# Substitutions in a nanobody against a TetR family regulator

The target is a bacterial transcriptional regulator of the TetR family, and the sequence shown may be a single domain of it. The site lies mostly on helices and mixes charged side chains with small nonpolar ones.

Target sequence: MERKRRSATGEQSRRAILDAALDCFSRLGWAATTIEDIRKVSGASVGSVYHHFGAKEGIAVALYIDCLRLHQESLRGRLERKHDAEAFVRTIVTHHIAWSREHPEAARYLLRMRREEAVAAAEQEIQSATGDFIREGFSRMKAHAQAGELLPLPPAVYMPLMLGPAQELLRAWANGQVELKAGIEKVLADAAWRCLRPETAPSRKVP

Starting nanobody (VHH): DVQLVESGGGLVQPGGSLRLSCAASESIAGILVLAWYRQGPGEQRELVAVIFKSGNINYADSVKGRFTISRDNAKNMVYLLMSNLRPEDTAVYYCNRAAEDPWGQGTQVTVSS

Backbone model:
Amino acid sequence: MERKRRSATGEQSRRAILDAALDCFSRLGWAATTIEDIRKVSGASVGSVYHHFGAKEGIAVALYIDCLRLHQESLRGRLERKHDAEAFVRTIVTHHIAWSREHPEAARYLLRMRREEAVAAAEQEIQSATGDFIREGFSRMKAHAQAGELLPLPPAVYMPLMLGPAQELLRAWANGQVELKAGIEKVLADAAWRCLRPETAPSRKVP
Amino acid sequence: DVQLVESGGGLVQPGGSLRLSCAASESIAGILVLAWYRQGPGEQRELVAVIFKSGNINYADSVKGRFTISRDNAKNMVYLLMSNLRPEDTAVYYCNRAAEDPWGQGTQVTVSS
């Protein structure tokens, strides 16, 4: 009788498995986590886990996409009214730090799993699910550069200069080596803008 | 570590209702997983209901439609509203973070005429 509820229950079960996996991977680590650990936290059956994800690697990929989407939706909201190049650059940088504070488990998961074979093997699936936001970001960077609002650089260089330092700090933080002390996001945003702002025309020397 | 203390158990007739409470010693707002478990006589502890920081909820099949889990981050409380209770719901109920040691004392629920 309740076939619509089974479909809604299926999505509810899928979401519970992902939330449980984030908790388990955070507490136990990727390698040590078993399907049984995730079942105990999620309340899901073995059949449900298999049906939705196949294996632990399928859970890892789906969770990776889920965390990326959470990050991207949050960033999209913060960029909504940031129309000038400086605000755009600074907001992207500060958001990466702020989001990591707000969602530390998801942030650490993304940083640690980026290099794992399970995630690397699913690169095309991840790009298909999350790539539109990245393309929108590149399009905005290109528009700002064409308007003379950014230093003219090869297109591949903008993101590493803007986010490379923040991402490296976050990697150290995810490994327990540093803390995200208050104010560090401003330091990183200032540095990113200094790297990307247009050059001031040099003064001509008077003979 | 956060301490979780269960209360609200008691004796109730079949078809009755109870509300279990779980008081946390610290803020629960950042806790990813909060759940109710139960252990009947001679049985293993089993998940009853889970609520995630995301707002997602899941229930054991045996309690779906009868039990409701909620969290009140402002009061540092987790609740389990149990309705239409049955004798097989008789158990010690525990509140926990992701089935980790240590477990609390639990609160006894007995459904009996």

Residues are numbered sequentially along each chain, without an antibody numbering scheme. All structures and binding changes here were computed, and none was measured in the lab.

At the start, the binder's CDR1 lay against target Leu22, Asp23, Val41 and Glu105. CDR2 ran along target Arg15 to Ala20 and reached Ser42 and Glu102, while Glu100 in CDR3 formed a salt bridge with target Arg27. Each design was compared with the parent sequence, meaning the best one up to that point.

## 1. N56L

With N56L in CDR2, predicted binding deteriorated sharply relative to the parent sequence. Binder Asn56 had rested against target Arg15 and hydrogen-bonded to Asp19. Leucine is similar in size but cannot donate that bond, which may explain why the complex could no longer be placed reliably.

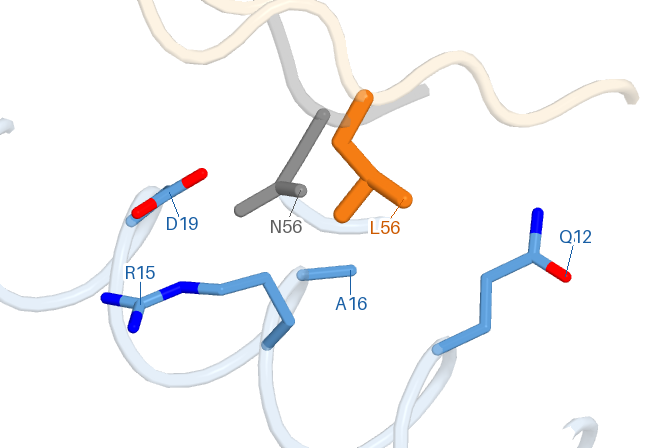
N56L near target Gln12, Arg15, Ala16 and Asp19, with the old side chain gray, the new one orange and target residues blue. In every panel, a dashed line is a polar contact in that particular model; a bond that most other predictions lack is treated as absent in the text.

## 2. L32Y

When the binder carried L32Y in CDR1, its predicted affinity fell steeply. Binder Leu32 had nestled against target Leu22, Asp23 and Glu105. The variant gave no trustworthy binding arrangement, so a poorer fit for the larger ring was only an inference.

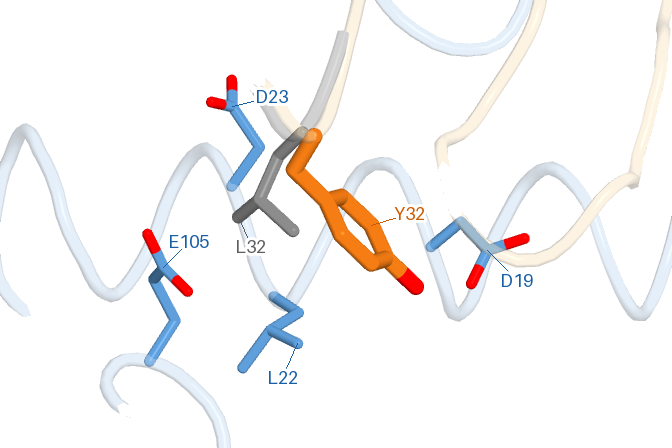
L32Y laid onto the parent's pose, beside target Asp19, Leu22, Asp23 and Glu105.

## 3. K53H

For K53H in CDR2, the model expected binding to fall a long way. Binder Lys53 had hydrogen-bonded to the backbone of target Glu102, whereas the variant's position on the target was uncertain. Histidine is shorter and usually uncharged, so it probably served less well beside this acidic patch.

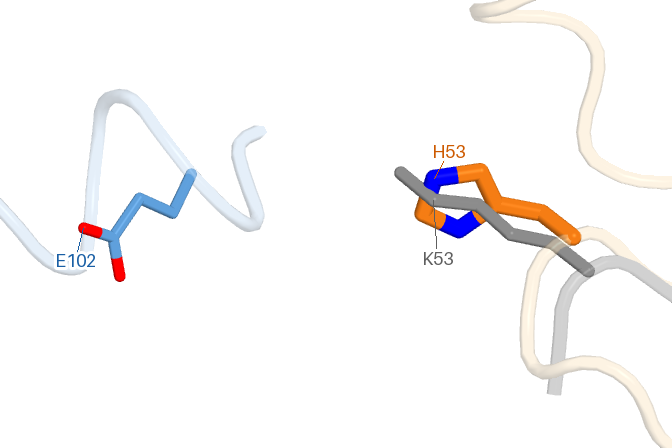
K53H beside target Glu102.

## 4. L32P

The CDR1 substitution L32P left predicted binding far below the parent's. No dependable complex emerged to compare with leucine's contacts to target Leu22, Asp23 and Glu105. Proline has less reach and constrains the backbone, and either could have disturbed that fit.

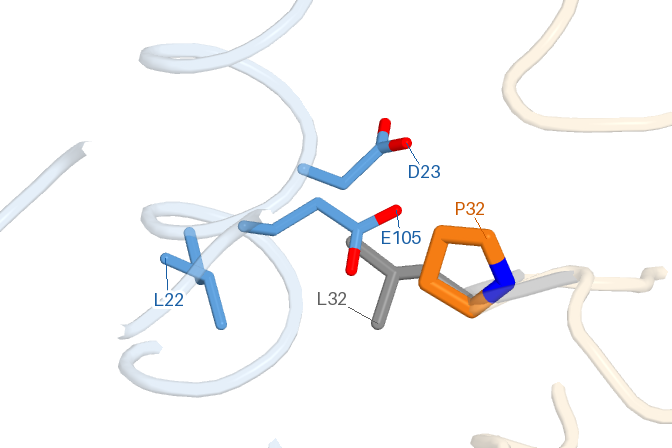
L32P laid onto the parent's pose, with target Leu22, Asp23 and Glu105.

## 5. N56Q

With N56Q in CDR2, the binder's computed affinity dropped greatly, and the model could not settle on a placement. Glutamine keeps the amide but adds a methylene. Taken with N56L, this suggested that meeting target Arg15 and Asp19 required both asparagine's polarity and its length.

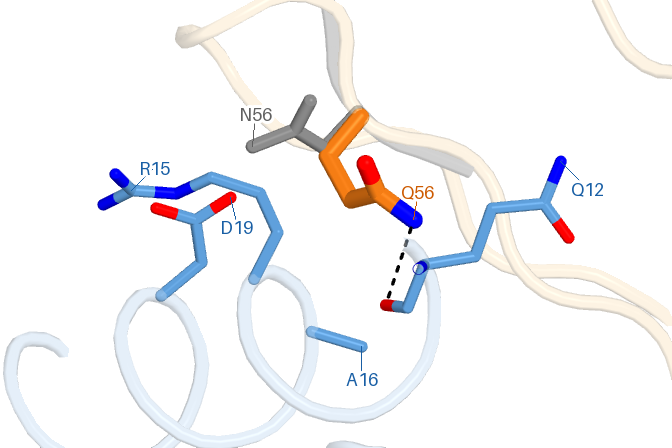
N56Q near target Gln12, Arg15, Ala16 and Asp19.

## 6. V33R

For V33R in CDR1, a large fall in binding was expected. Binder Val33 had sat against target Asp23 and Val41. Arginine could in principle pair with the aspartate, but no credible complex formed, perhaps because the long side chain lacked room. The starting sequence remained the parent.

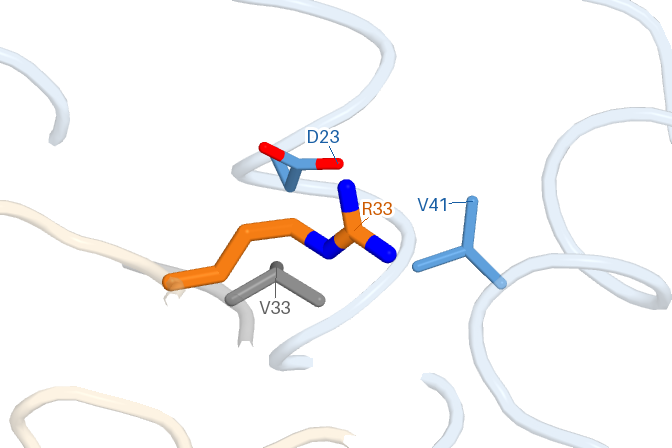
V33R beside target Asp23 and Val41.

## 7. A99N

After A99N in CDR3, predicted binding improved relative to the parent sequence. Binder Ala99 had made no consistent contact with the target, and Asn99 only grazed target Lys40. A polar amide is a reasonable neighbor for lysine, but so faint a contact did not explain the gain. A99N was carried forward.

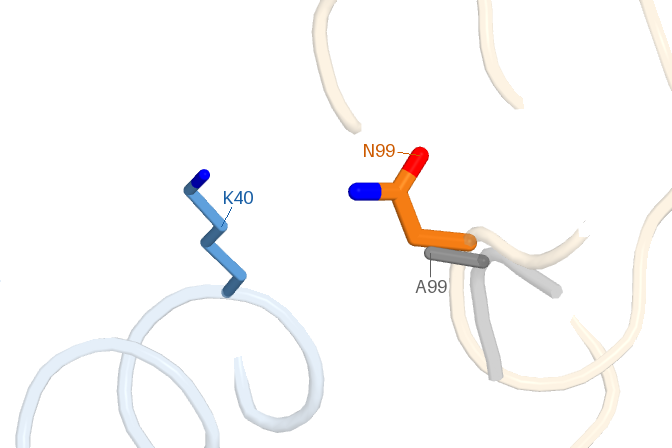
A99N near target Lys40.

## 8. V33S

When the binder also carried V33S in CDR1, its predicted affinity rose. Valine's packing against target Asp23 and Val41 gave way to a hydrogen bond from binder Ser33 to Asp23. Elsewhere, binder framework residue Tyr37 gained a hydrogen bond to the backbone of target Lys40, and Asn99 settled against that lysine.

A small hydroxyl-bearing residue plausibly satisfied the carboxylate and let the surfaces close up, consistent with the crowding inferred for arginine. V33S joined the parent sequence.

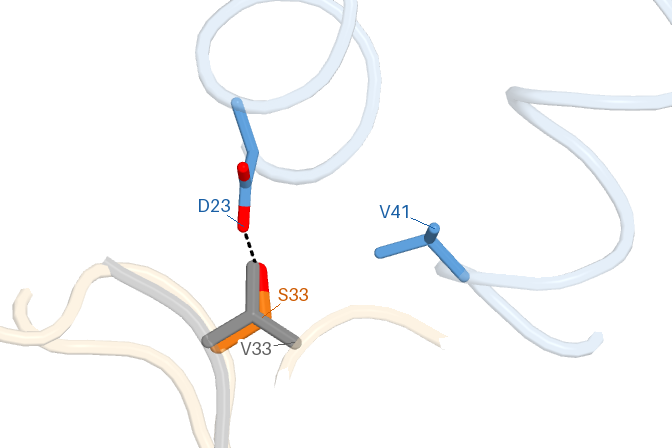
V33S beside target Asp23 and Val41.

## 9. I57Y

For I57Y in CDR2, the model expected binding to rise. Binder Ile57 had only brushed target Gln12. Tyr57 lay against it and hydrogen-bonded to it through the binder's backbone, rather than the tyrosine hydroxyl. The ring probably offered glutamine a broader surface to rest on. The parent now held A99N, V33S and I57Y.

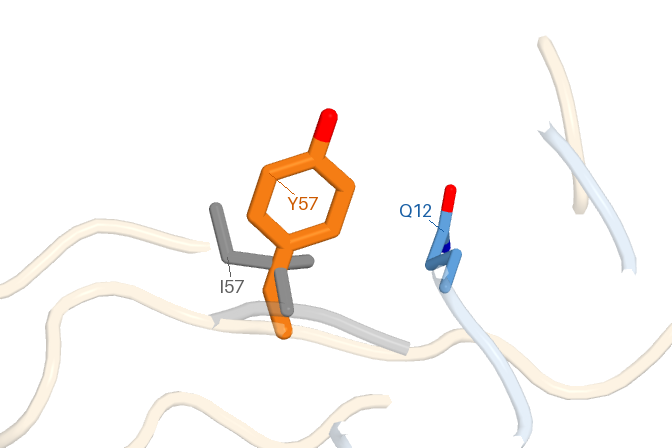
I57Y beside target Gln12.

## 10. F52E

With F52E in CDR2, predicted binding deteriorated badly. Binder Phe52 had covered target Ala16, Asp19 and Ala20. The variant docked differently, with Glu52 touching target Tyr50 and Ala55 and hydrogen-bonding to Tyr50 and the backbone of Lys56. In the original position, glutamate would have covered the alanines poorly and faced the like charge of Asp19, a likely reason for the move. The parent was kept.

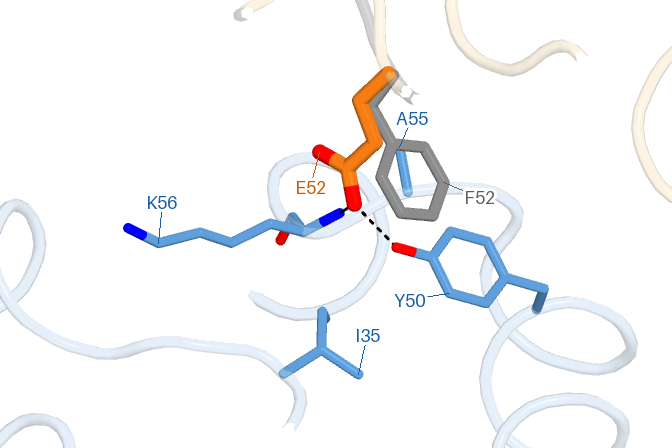
F52E with the old binder laid onto the new pose, showing target Ile35, Tyr50, Ala55 and Lys56.

## 11. N58Y

Carrying N58Y in CDR2, the binder had a much lower computed affinity. Binder Asn58 had touched target Ala16 and hydrogen-bonded to the backbone of Ser42. Tyr58 spread over target Gln12, Ala16 and Gly43 but lacked that bond, and binder Asn56 lost its packing against target Arg15. The added surface apparently did not repay those losses.

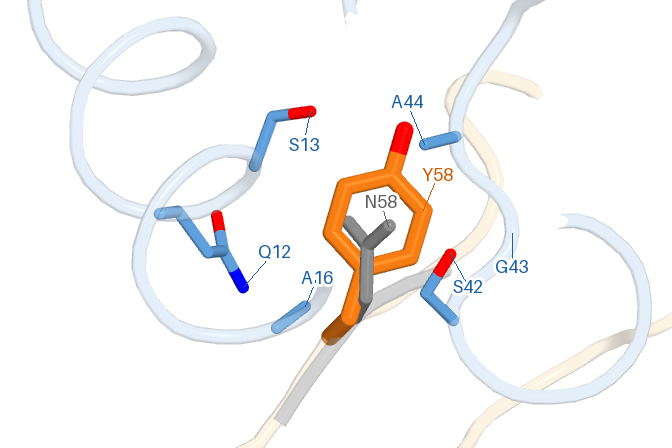
N58Y among target Gln12, Ser13, Ala16, Ser42, Gly43 and Ala44.

## 12. N58D

For N58D in CDR2, the model expected binding to fall heavily. Binder Asp58 still touched target Ala16, but the bond to the Ser42 backbone was gone. Aspartate matches asparagine's shape while adding a negative charge and lacking its side-chain donor. Both variants at this position lost the same bond, which pointed to the amide's importance, and Asn58 stayed.

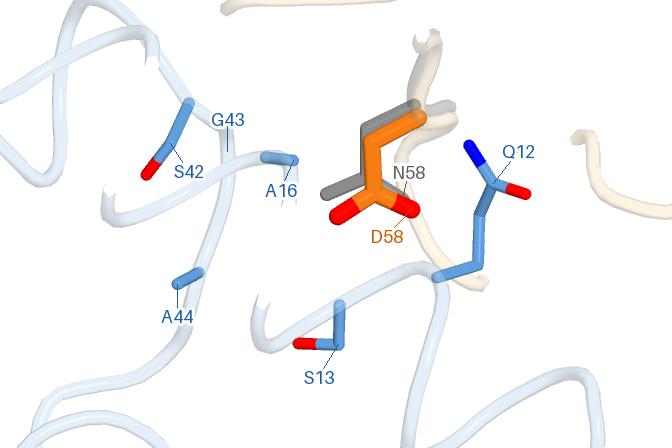
N58D among target Gln12, Ser13, Ala16, Ser42, Gly43 and Ala44.

## 13. G30S

With G30S in CDR1, predicted binding persisted essentially unchanged. Glycine and serine alike only skimmed target Glu105, so the added hydroxyl seemed to find little to do at this edge of the interface. The parent kept Gly30.

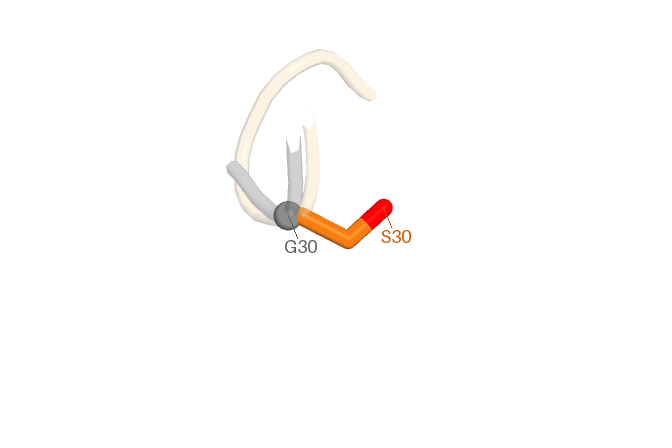
G30S, with no target residue close enough to be drawn.

## 14. S54T

When the binder carried S54T in CDR2, its predicted affinity held roughly steady. Binder Thr54 preserved serine's hydrogen bond to target Asp19 and added some packing against it. The shared hydroxyl was probably what counted, and Ser54 was retained.

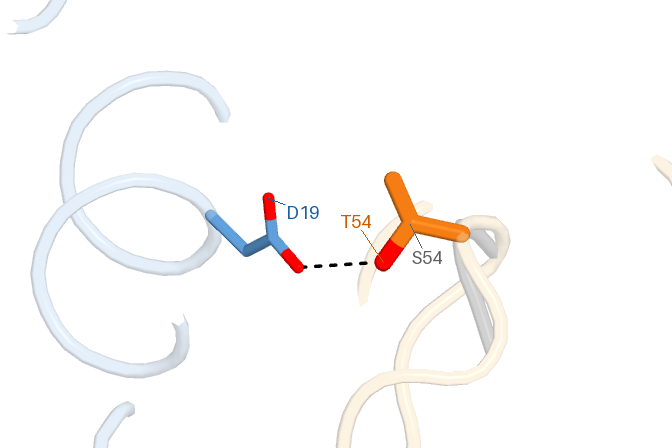
S54T beside target Asp19.

## 15. L32Y

For L32Y in CDR1, now on the parent with three substitutions, the model expected binding to fall, though less severely than before. Binder Tyr32 kept leucine's contacts with target Leu22, Asp23 and Glu105, and added packing and a hydrogen bond to Asp19. Binder Lys53 gained a salt bridge with target Glu105, but Asn56 lost its packing against target Arg15.

The ring may have nudged CDR2 out of its preferred seat, although the contacts did not settle the cause. Leu32 stayed.

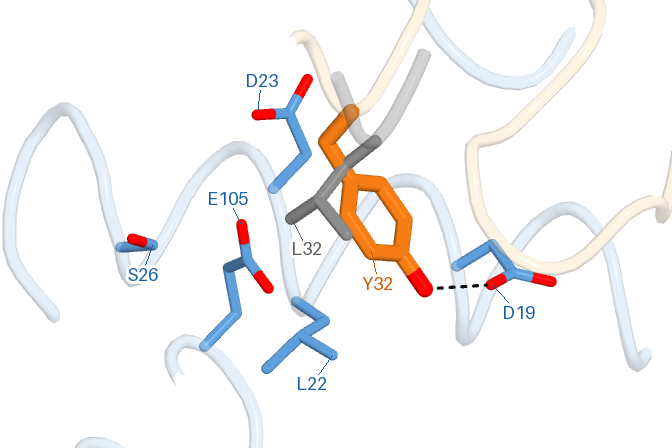
L32Y beside target Asp19, Leu22, Asp23, Ser26 and Glu105.

## What the predictions favored

The best sequence was design 9, combining V33S, I57Y and A99N. It was predicted to bind far better than the start, with a confidently modelled interface.

Final nanobody: DVQLVESGGGLVQPGGSLRLSCAASESIAGILSLAWYRQGPGEQRELVAVIFKSGNYNYADSVKGRFTISRDNAKNMVYLLMSNLRPEDTAVYYCNRANEDPWGQGTQVTVSS

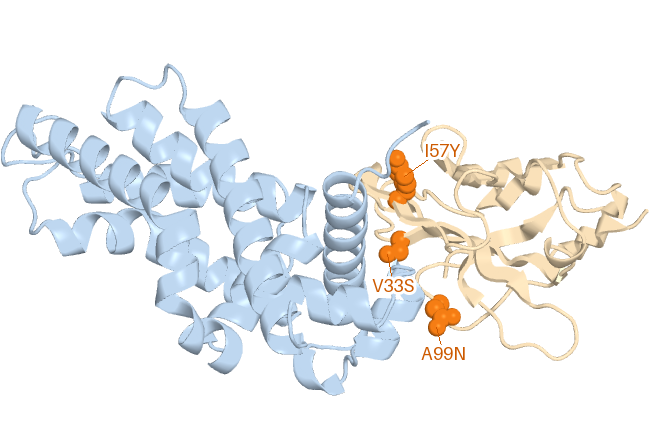
The final complex, with the target pale blue, the binder pale orange and side chains that differ from the start as orange spheres.

In this complex, binder Leu47 and Val50 lay against target Gly43 and Ser42, respectively, and binder Ala98 met target Arg27 and Val41. The Tyr37 hydrogen bond and Glu100 salt bridge persisted, although none of these binder positions was varied. Asn99 was not among the firm contacts, so its benefit remained unexplained.

The predictions favored short hydrogen-bond donors facing the target's aspartates: binder Ser33 for Asp23, and Asn56 plus serine or threonine at 54 for Asp19. They also favored binder Asn58 and Lys53 for the target backbone at Ser42 and Glu102. Packing was best served by binder Leu32 against target Leu22, Phe52 over Ala16 and Ala20, and Tyr57 against Gln12. Asparagine was preferred to alanine at binder position 99, while position 30 accepted glycine or serine.

The binder changes to avoid, on these predictions, were tyrosine or proline at 32, arginine at 33, an acid at 52, histidine at 53, and replacements for the asparagines at 56 and 58, even by close chemical relatives.